# Antibody substitutions against a bacterial NIPSNAP domain-containing protein

Target, a bacterial NIPSNAP domain-containing protein (residues unprefixed): MITVVRTFDVQHGKLQEAIAWATKMAAYQKETGSPSQPSVVRNINGAIDQLYYVVNWESLAIWEEWIKKGRQDPQLQQLLAERDTVFVAETVNLYETVG

Starting antibody Fv (heavy chain H: and light chain L:, each numbered sequentially): VH: QVQLPESGPRLVKPSETLSLTCSVSGESISVDNPRWTWIRQHPGKGLEWIGNIFSVGITNYSPSLKTRLTISIDTSKNQFYLRLNSATAADTAVYYCARRGRFIDGGTTARGGLDVWGQGTTVTVSS VL: DIVMTQSPLSLPVTPGEPASISCRSSQSVEDSSGYKFLDWYLQKPGQSPQLLIYLGSKRASGVPDRFSGSGSGTYFTLKISRVEAEDVGVYYCMQSYYVPPTFGQGTKVEIK

Predicted complex (target, then binder):
């Protein structure tokens, strides 16, 4: 099991827009038959201008295949372009389940 | 090599619309989703950010100019535009277009600096 | 709007010696992960501005290593380890964490 966590640092004053974007992204992922349902959470303690987008994948290969298919999808490319309007930074971490 | 020549009328009468074009050459205006930016510099003064546009049409405007300001983009012409309505002498400046790129390192992507600038065009607003 | 205050505003320099310019913001320009949205630009006489440093300390492509940026929060410094004649011009800091992005008032560096 691979957990892909995207940590987004929100442009100051854009938190509601950032949540709206993440909700659209989660709906896209559900509609395109992603094998895992995304979790969208925000930090409410400390770094309140952060969003986390969390998706569990059965394997790295399945995640990579979904990414490759998305490169061909104009709807995903539009969503990714809109992402850059609400975030100042993004970090992607890949975690392997060990226990 | 990315270049950003500015063009448009150099003399604008008060109350008329200041209109400028930035032509992007050396790359597609849609690639990597940069911020296509307008900056101005008043005579003998420092730099002032005007606004930016993304290839998808989303804009950010300086609050002081917002009510008079329109920035637009035409991806088929590889151009973006500045319109500033109701020009006054206070709008006399050198106008630059610029690109804000991205920093990418490992798993991190962050907003970069204004890494490409046009040569600038002087616009005078005079009666 | 975030006020960016540079010091000094005028900096006469002798070639071969170090120089330092400070920039203070009215609020922190760091995001939640500690990225510092503070850039430095040089405008040489008669030219467009050019990027020197971004994200507080990262040198732009082609910028000599005699230029370095440092700082955090509300206070940032640009240092030139050995000034050369080609380094004359006006230096600007700029923050981009808040909208609108704002520039400092500039520091004019010139040869004594």
């Amino acid at each position: 099991m691979i957990t892909v966590v995207r940590t987004f640092d929100v442009q100051h004053g854009k938190l509601q827009e950032a949540i709206a974007w993440a909700t659209k992204m989660a709906a896209y992922q559900k509609e395109t038959g992603s094998p895992s349902q995304p979790s969208v959470v925000r930090n409410i303690n400390g770094a309140i201008d952060q969003l986390y987008y969390v998706v569990n994948w059965e394997s790295l290969a399945i995640w990579e295949e979904w990414i490759k298919k998305g490169r061909q999808d104009p709807q995903l490319q539009q969503l990714l372009a809109e992402r850059d309007t609400v975030f100042v930074a993004e970090t992607v971490n890949l975690y392997e389940t060990v226990g | 090599q990315v270049q950003l020549p500015e063009s448009g009328p150099r003399l604008v009468k008060p109350s008329e619309t200041l209109s400028l074009t930035c032509s992007v050459s050396g790359e597609s205006i849609s690639v990597d989703n940069p911020r296509w930016t307008w900056i101005r510099q008043h005579p003998g003064k420092g730099l002032e950010w005007i606004g930016n546009i993304f290839s998808v049409g989303i804009t950010n405007y300086s609050p002081s100019l917002k009510t008079r300001l329109t920035i637009s983009i035409d991806t088929s012409k590889n151009q973006f535009y500045l319109r500033l309505n109701s020009a006054t002498a206070a709008d006399t400046a050198v106008y630059y277009c610029a690109r804000r790129g991205r920093f990418i390192d490992g798993g991190t992507t962050a907003r970069g600096g204004l890494d490409v600038w046009g040569q600038g065009t002087t616009v005078t607003v005079s009666s | 709007d975030i006020v960016m205050t540079q010091s000094p505003l005028s900096l006469p320099v002798t070639p071969g010696e170090p120089a330092s310019i400070s920039c203070r913001s009215s609020q922190s320009v760091e995001d939640s992960s500690g990225y510092k949205f503070l850039d430095w630009y040089l405008q040489k006489p008669g030219q467009s501005p050019q990027l020197l440093i971004y994200l507080g300390s990262k040198r732009a492509s082609g910028v000599p290593d005699r230029f370095s940026g440092s700082g955090s929060g509300t206070y940032f410094t640009l240092k030139i380890s050995r000034v050369e004649a080609e380094d004359v011009g006006v230096y600007y800091c700029m923050q981009s964490y808040y909208v609108p992005p704002t520039f400092g008032q500039g520091t004019k560096v010139e040869i004594k």

All structures and binding outcomes here are computer predictions, not measurements.

1. Do H:N33G, H:F54Y and H:V56N bring stronger predicted binding than the starting design? No, it is about the same, so the start remains the working design. H:Tyr54 keeps an aromatic ring against target Asp84 and Thr85 and adds a hydrogen bond to the Asp84 backbone. However, H:Gly33 gives up a hydrogen bond to Asp84, and H:Asn56 loses valine's fit against Gln78 and Ala81. Gains and losses may cancel.

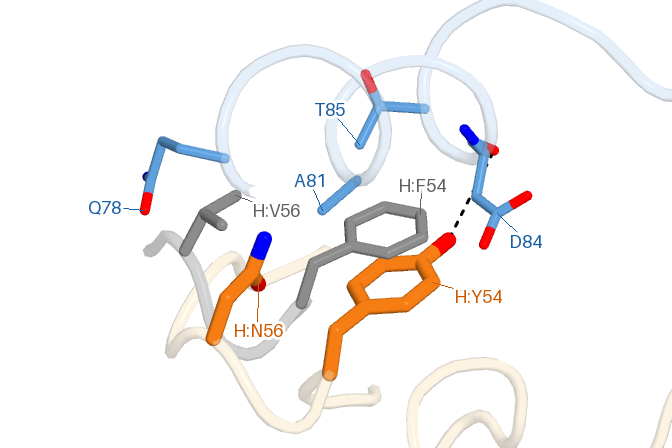
H:F54Y and H:V56N beside Gln78, Ala81, Asp84 and Thr85, with old side chains gray, new ones orange and target residues blue. Dashes in these pictures mark polar contacts in a single prediction; the text goes by what most predictions agree on, which may be fewer bonds.

2. Are H:T109D and L:Y97S likely to make the binder stickier? No, it is predicted to be far less sticky, and both are dropped. H:Thr109 pairs backbone to backbone with Glu90, while L:Tyr97 lies against His12 and Val88. The variant cannot be placed reliably, but aspartate might repel Glu90, and serine lacks tyrosine's broad surface.

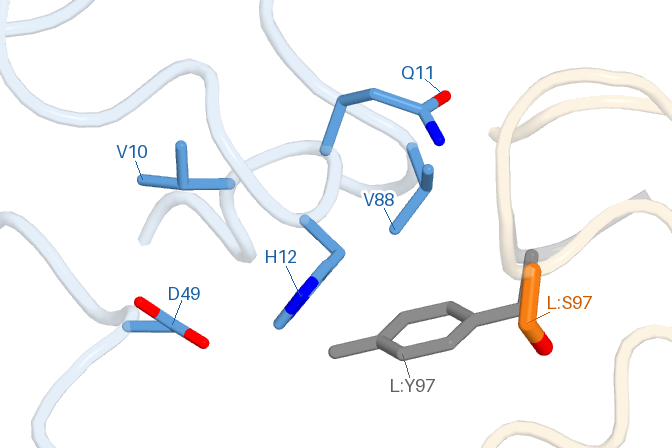
L:Y97S, overlaid on the working design's pose, near Gln11, His12, Asp49 and Val88.

3. What do H:G107M and L:Y98L do to predicted affinity? They lower it sharply, and neither is kept. In the working design, H:Gly107 bonds to the Val92 backbone and L:Tyr98 rests against His12. The variant's placement is too uncertain to show whether losing glycine's flexibility or tyrosine's ring is responsible.

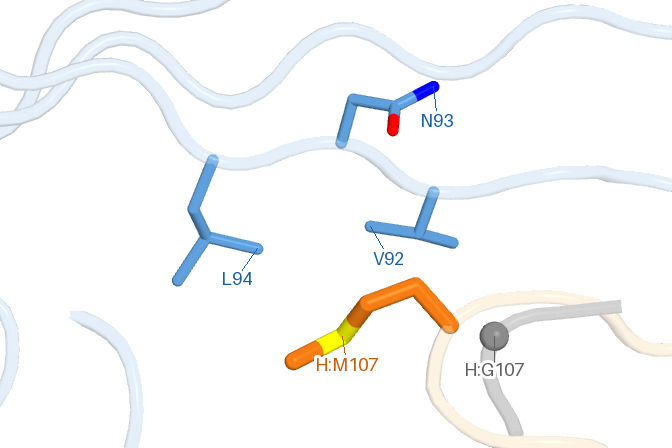
H:G107M near Val92, Asn93 and Leu94.

4. Would H:N60Y, H:T109L and H:A110M be a gain or a loss for binding? A large predicted loss, so the working design stands. H:Asn60 has no lasting target contact, whereas H:Thr109 and H:Ala110 follow the target strand at Glu90 and Ala89. Larger side chains may crowd that pairing, although no dependable structure of the variant confirms it.

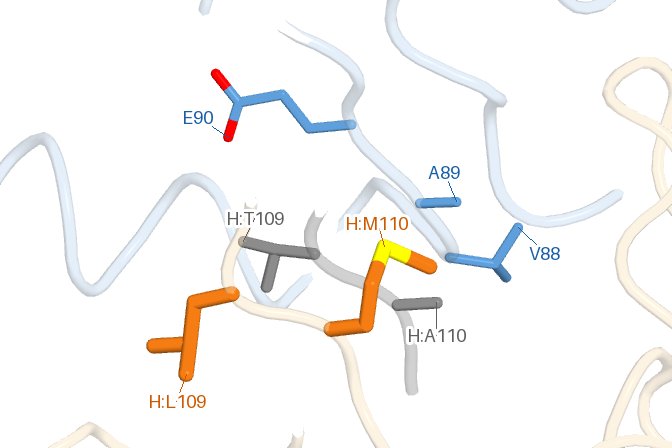
H:T109L and H:A110M, overlaid on the working design's pose, beside Val88, Ala89 and Glu90.

5. Do H:D32L, H:F54Y and L:D31T bring stronger binding? Yes, predicted binding strengthens, and all three enter the working design. H:Leu32 meets Leu80 and Ala81, where aspartate had no stable contact, and H:Tyr54 stays against Asp84 and Thr85. L:Thr31 still touches Asp9 without setting a negative charge beside it, and neighboring L:Ser32 gains a backbone hydrogen bond to Asp49. Less repulsion and more nonpolar contact are both plausible causes.

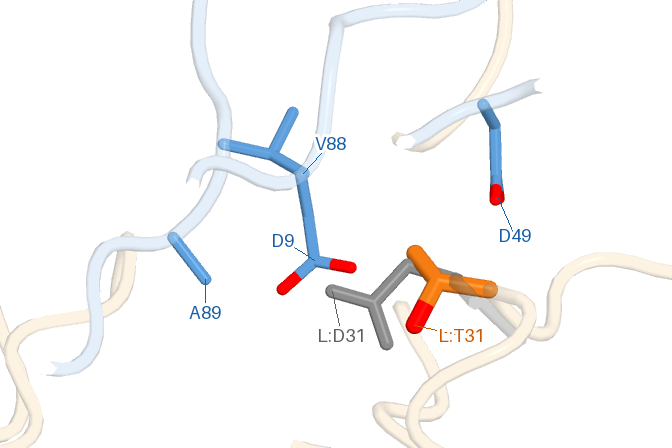
L:D31T near Asp9, Asp49, Val88 and Ala89.

6. Are H:Y54H and H:T108I likely to make the binder stickier? No, predicted binding hardly changes, and neither is kept. H:His54 shifts from Asp84 and Thr85 to Ala81, and H:Ile108 loses threonine's hydrogen bond to Thr91. A new salt bridge between H:Arg35 and Asp84 may compensate.

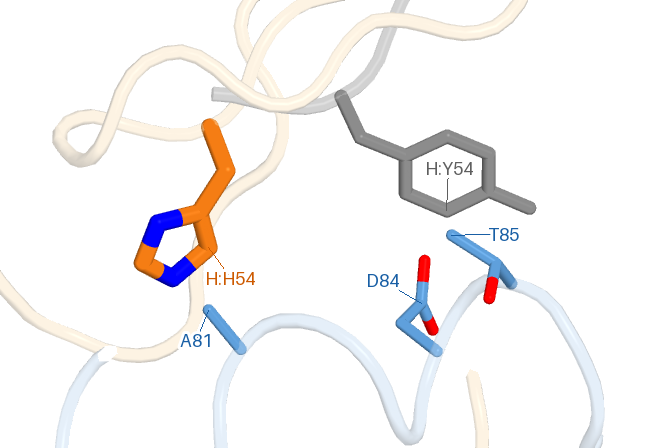
H:Y54H beside Ala81, Asp84 and Thr85.

7. What do H:N60Y and H:G107K do to predicted affinity? They leave it about the same and are set aside. H:Tyr60 leans on Lys14, which asparagine only grazed, and bonds to the Thr85 backbone. H:Lys107 preserves the backbone pairing with Val92 while reaching Thr91 and Asn93. These added contacts do not explain the flat result, but glycine appears dispensable here.

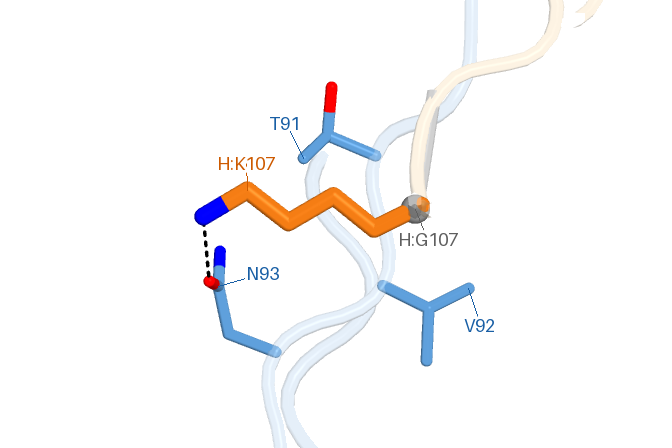
H:G107K alongside Thr91, Val92 and Asn93.

8. Would H:N33Y and L:Y97W be a gain or a loss? Neither, by prediction, so the working design stands. H:Tyr33 trades a backbone hydrogen bond to Asp84 for a bond to Arg83. L:Trp97 keeps the backbone bond to Gln11 and spreads across Val10, His12 and Val88, but loses tyrosine's hydrogen bond to Asp49. Broader coverage may balance lost polar contacts.

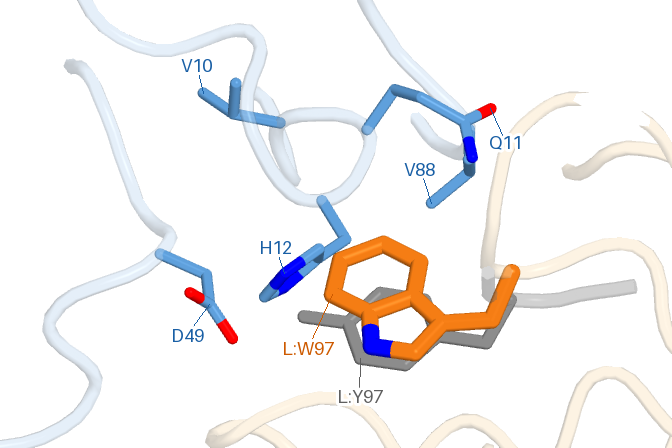
L:Y97W among Val10, Gln11, His12, Asp49 and Val88.

9. Do H:Y54V, H:N60L and L:S33N bring stronger binding? No, predicted binding weakens, and all are dropped. H:Val54 merely brushes Ala81, giving up the ring's contact with Asp84 and Thr85. L:Asn33 retains serine's hydrogen bond to Asp9 but not to Gln50, and H:Leu60 loses a faint contact with Lys14. The missing ring is a plausible cause, though it is not tested alone.

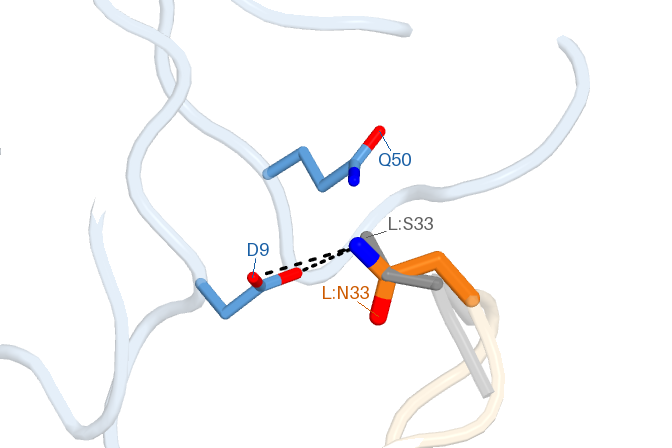
L:S33N beside Asp9 and Gln50.

10. Are H:L32D, H:N33G and H:G107L likely to make the binder stickier? No, it is expected to bind much as before, and none is kept. H:Asp32 loosens contact with Leu80 and Ala81, H:Gly33 loses the bond to Asp84, and H:Leu107 maintains the Val92 pairing. This hints that H:Leu32 is not the main source of the gain in trial 5.

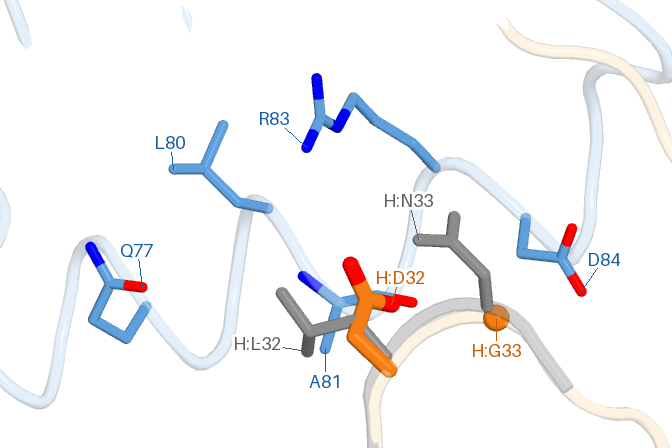
H:L32D and H:N33G near Leu80, Ala81, Arg83 and Asp84.

11. What do H:L32I and H:I58Q do to predicted affinity? They leave it essentially unchanged and are not adopted. H:Ile32 gives up leucine's contact with Leu80 and Ala81, only skimming Gln77 and Asp84. H:Gln58 touches Thr85 as isoleucine did and adds a hydrogen bond to it, perhaps an even exchange.

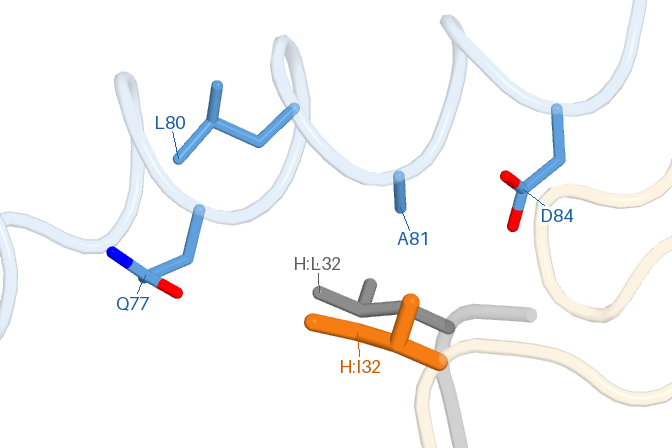
H:L32I near Gln77, Leu80, Ala81 and Asp84.

12. Would H:R111M and L:T31H be a gain or a loss? A predicted loss, and both are dropped. H:Met111 keeps the Val88 pairing but lacks arginine's hydrogen bonds to Gln11 and the backbones of Asp84 and Phe87. L:His31 adds contacts with Val10 and Asp49, while L:Ser32 loses its bonds to Asp49. Either disturbed polar network could account for the decline.

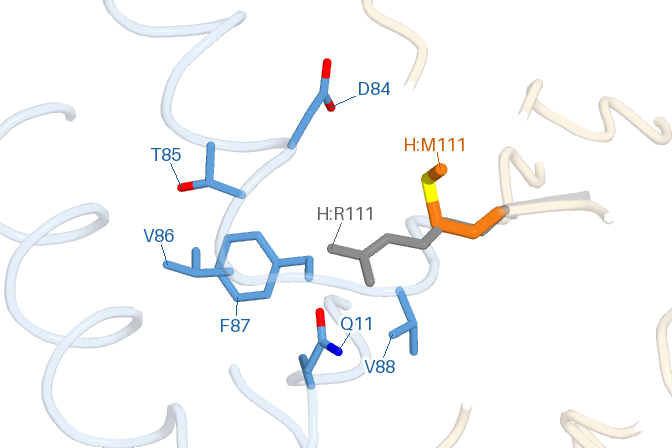
H:R111M among Gln11, Asp84, Phe87 and Val88.

13. Do H:G107E and L:Y35H bring stronger binding? No, predicted binding roughly matches the working design, which stays. H:Glu107 preserves the Val92 backbone bond, and L:His35 takes over tyrosine's contact with Ala89. With lysine, leucine and glutamate all tolerated in place of H:Gly107, the backbone seems to matter more there than the side chain.

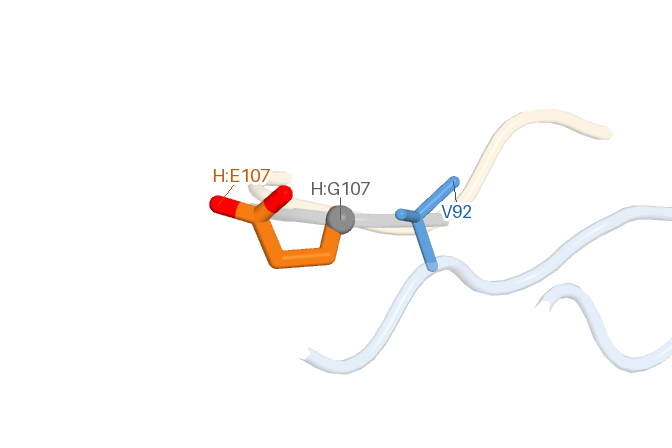
H:G107E beside Val92.

14. Are L:S32V and L:Y97H likely to make the binder stickier? No, it is predicted to be less sticky, and neither is kept. Both positions lose their hydrogen bonds to Asp49. L:Val32 rests against Ala47 and Gln50, while L:His97 keeps the backbone bond to Gln11 but no longer covers His12. The original hydroxyl-bearing residues appear better suited to this polar patch.

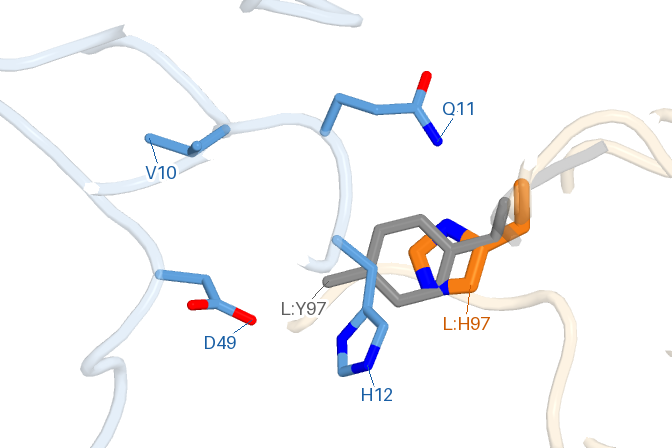
L:Y97H near Val10, Gln11, His12 and Asp49.

15. What do H:T108M, L:S33P and L:S96D do to predicted affinity? They lower it and are discarded. H:Met108 loses the hydrogen bond to Thr91, and L:Pro33 touches Asp9 and Gln50 without serine's bonds to them. L:Asp96, like serine, only grazes Gln11, but it brings negative charge toward an acidic region. Lost bonds, loop stiffening or repulsion could each contribute.

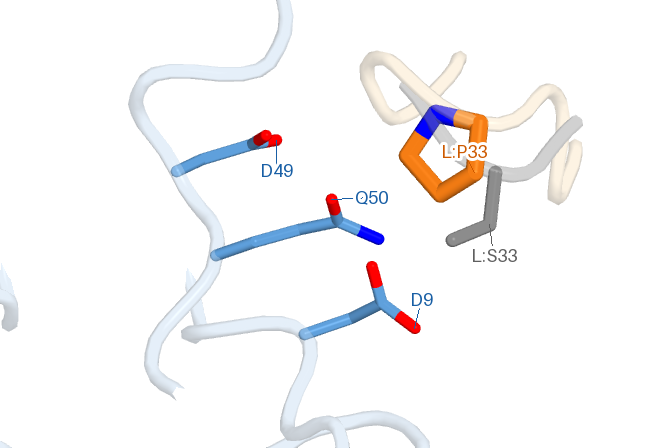
L:S33P beside Asp9, Asp49 and Gln50.

16. Would L:F37L and L:Y98H be a gain or a loss? A predicted gain, and both join the working design. L:Leu37 retains phenylalanine's contact with Val88, while L:His98 stays against His12 and adds a hydrogen bond to it. That bond may help, but neither substitution is tested alone. H:Arg111 loses its bonds to the Asp84 and Phe87 backbones, suggesting that these are not essential.

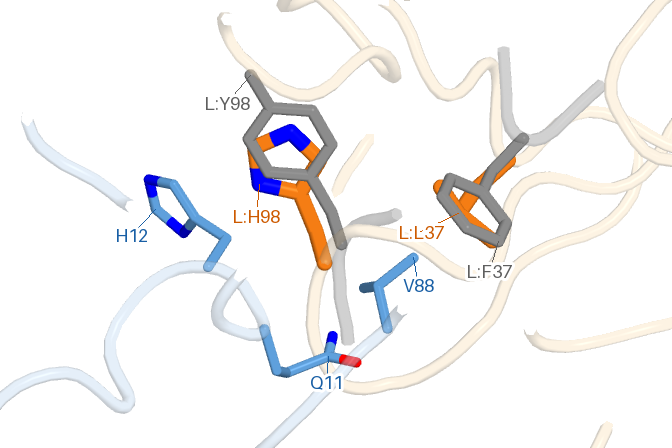
L:Y98H and L:F37L near Gln11, His12 and Val88.

17. Do H:T108V and L:L37M bring stronger binding? No, predicted binding is about level, and neither is adopted. H:Val108 replaces threonine's hydrogen bond to Thr91 with simple contact, and L:Met37 covers Val88 as leucine did. H:Tyr54 also loses a bond to the Asp84 backbone. Similar side-chain sizes may explain the tolerance.

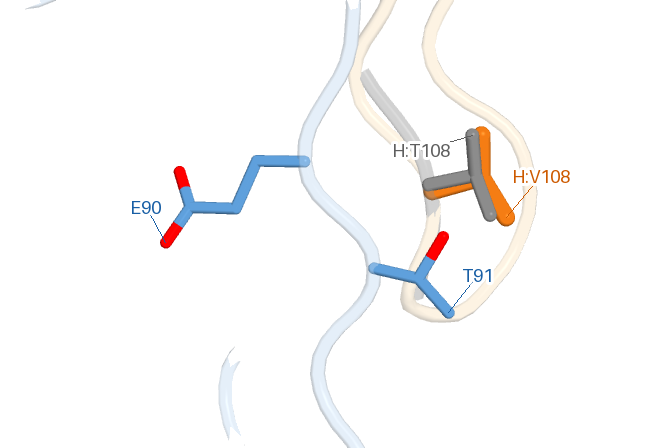
H:T108V beside Glu90 and Thr91.

The best design comes from trial 16 and carries H:D32L, H:F54Y, L:D31T, L:F37L and L:Y98H. It is predicted to bind far better than the start, with a confidently modelled interface.

Its sequence: VH: QVQLPESGPRLVKPSETLSLTCSVSGESISVLNPRWTWIRQHPGKGLEWIGNIYSVGITNYSPSLKTRLTISIDTSKNQFYLRLNSATAADTAVYYCARRGRFIDGGTTARGGLDVWGQGTTVTVSS VL: DIVMTQSPLSLPVTPGEPASISCRSSQSVETSSGYKLLDWYLQKPGQSPQLLIYLGSKRASGVPDRFSGSGSGTYFTLKISRVEAEDVGVYYCMQSYHVPPTFGQGTKVEIK

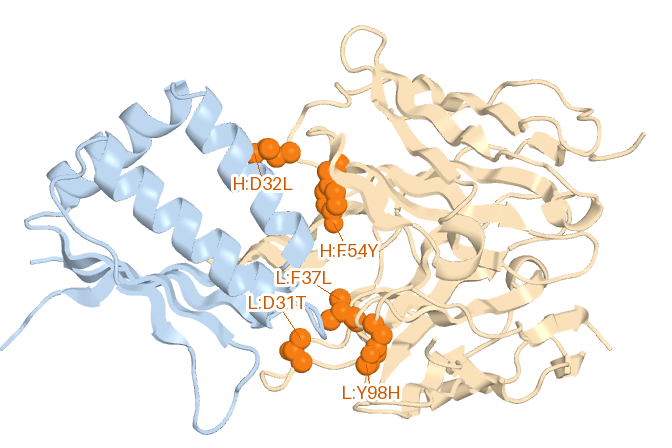
The final complex, with the target pale blue, the binder pale orange and side chains that differ from the start as orange spheres.

Against this target, the predictions favor a heavy-chain loop, H:Gly107 to H:Arg111, whose backbone pairs with Val88, Glu90 and Val92. H:Gly107 and H:Thr108 accept several replacements, although methionine at either appears only in losing combinations. Compact H:Thr109 and H:Ala110 are safest retained, as is H:Arg111 with its bond to Gln11. Along the target helix, the predictions favor a ring at H:Tyr54 and are more permissive at H:Leu32 and H:Asn33.

On the light chain, they favor small, uncharged polar residues, L:Thr31, L:Ser32 and L:Ser33, near Asp9 and Asp49. They also favor a nonpolar side chain such as L:Leu37 against Val88, a large aromatic such as L:Tyr97 beside Gln11 and His12, and a hydrogen-bonding ring, L:His98, against His12. They argue against acidic side chains near the target's own acids, stripping hydrogen bonds from the light-chain serines, and shrinking L:Tyr97. Because every trial combines substitutions, each of these preferences remains an inference.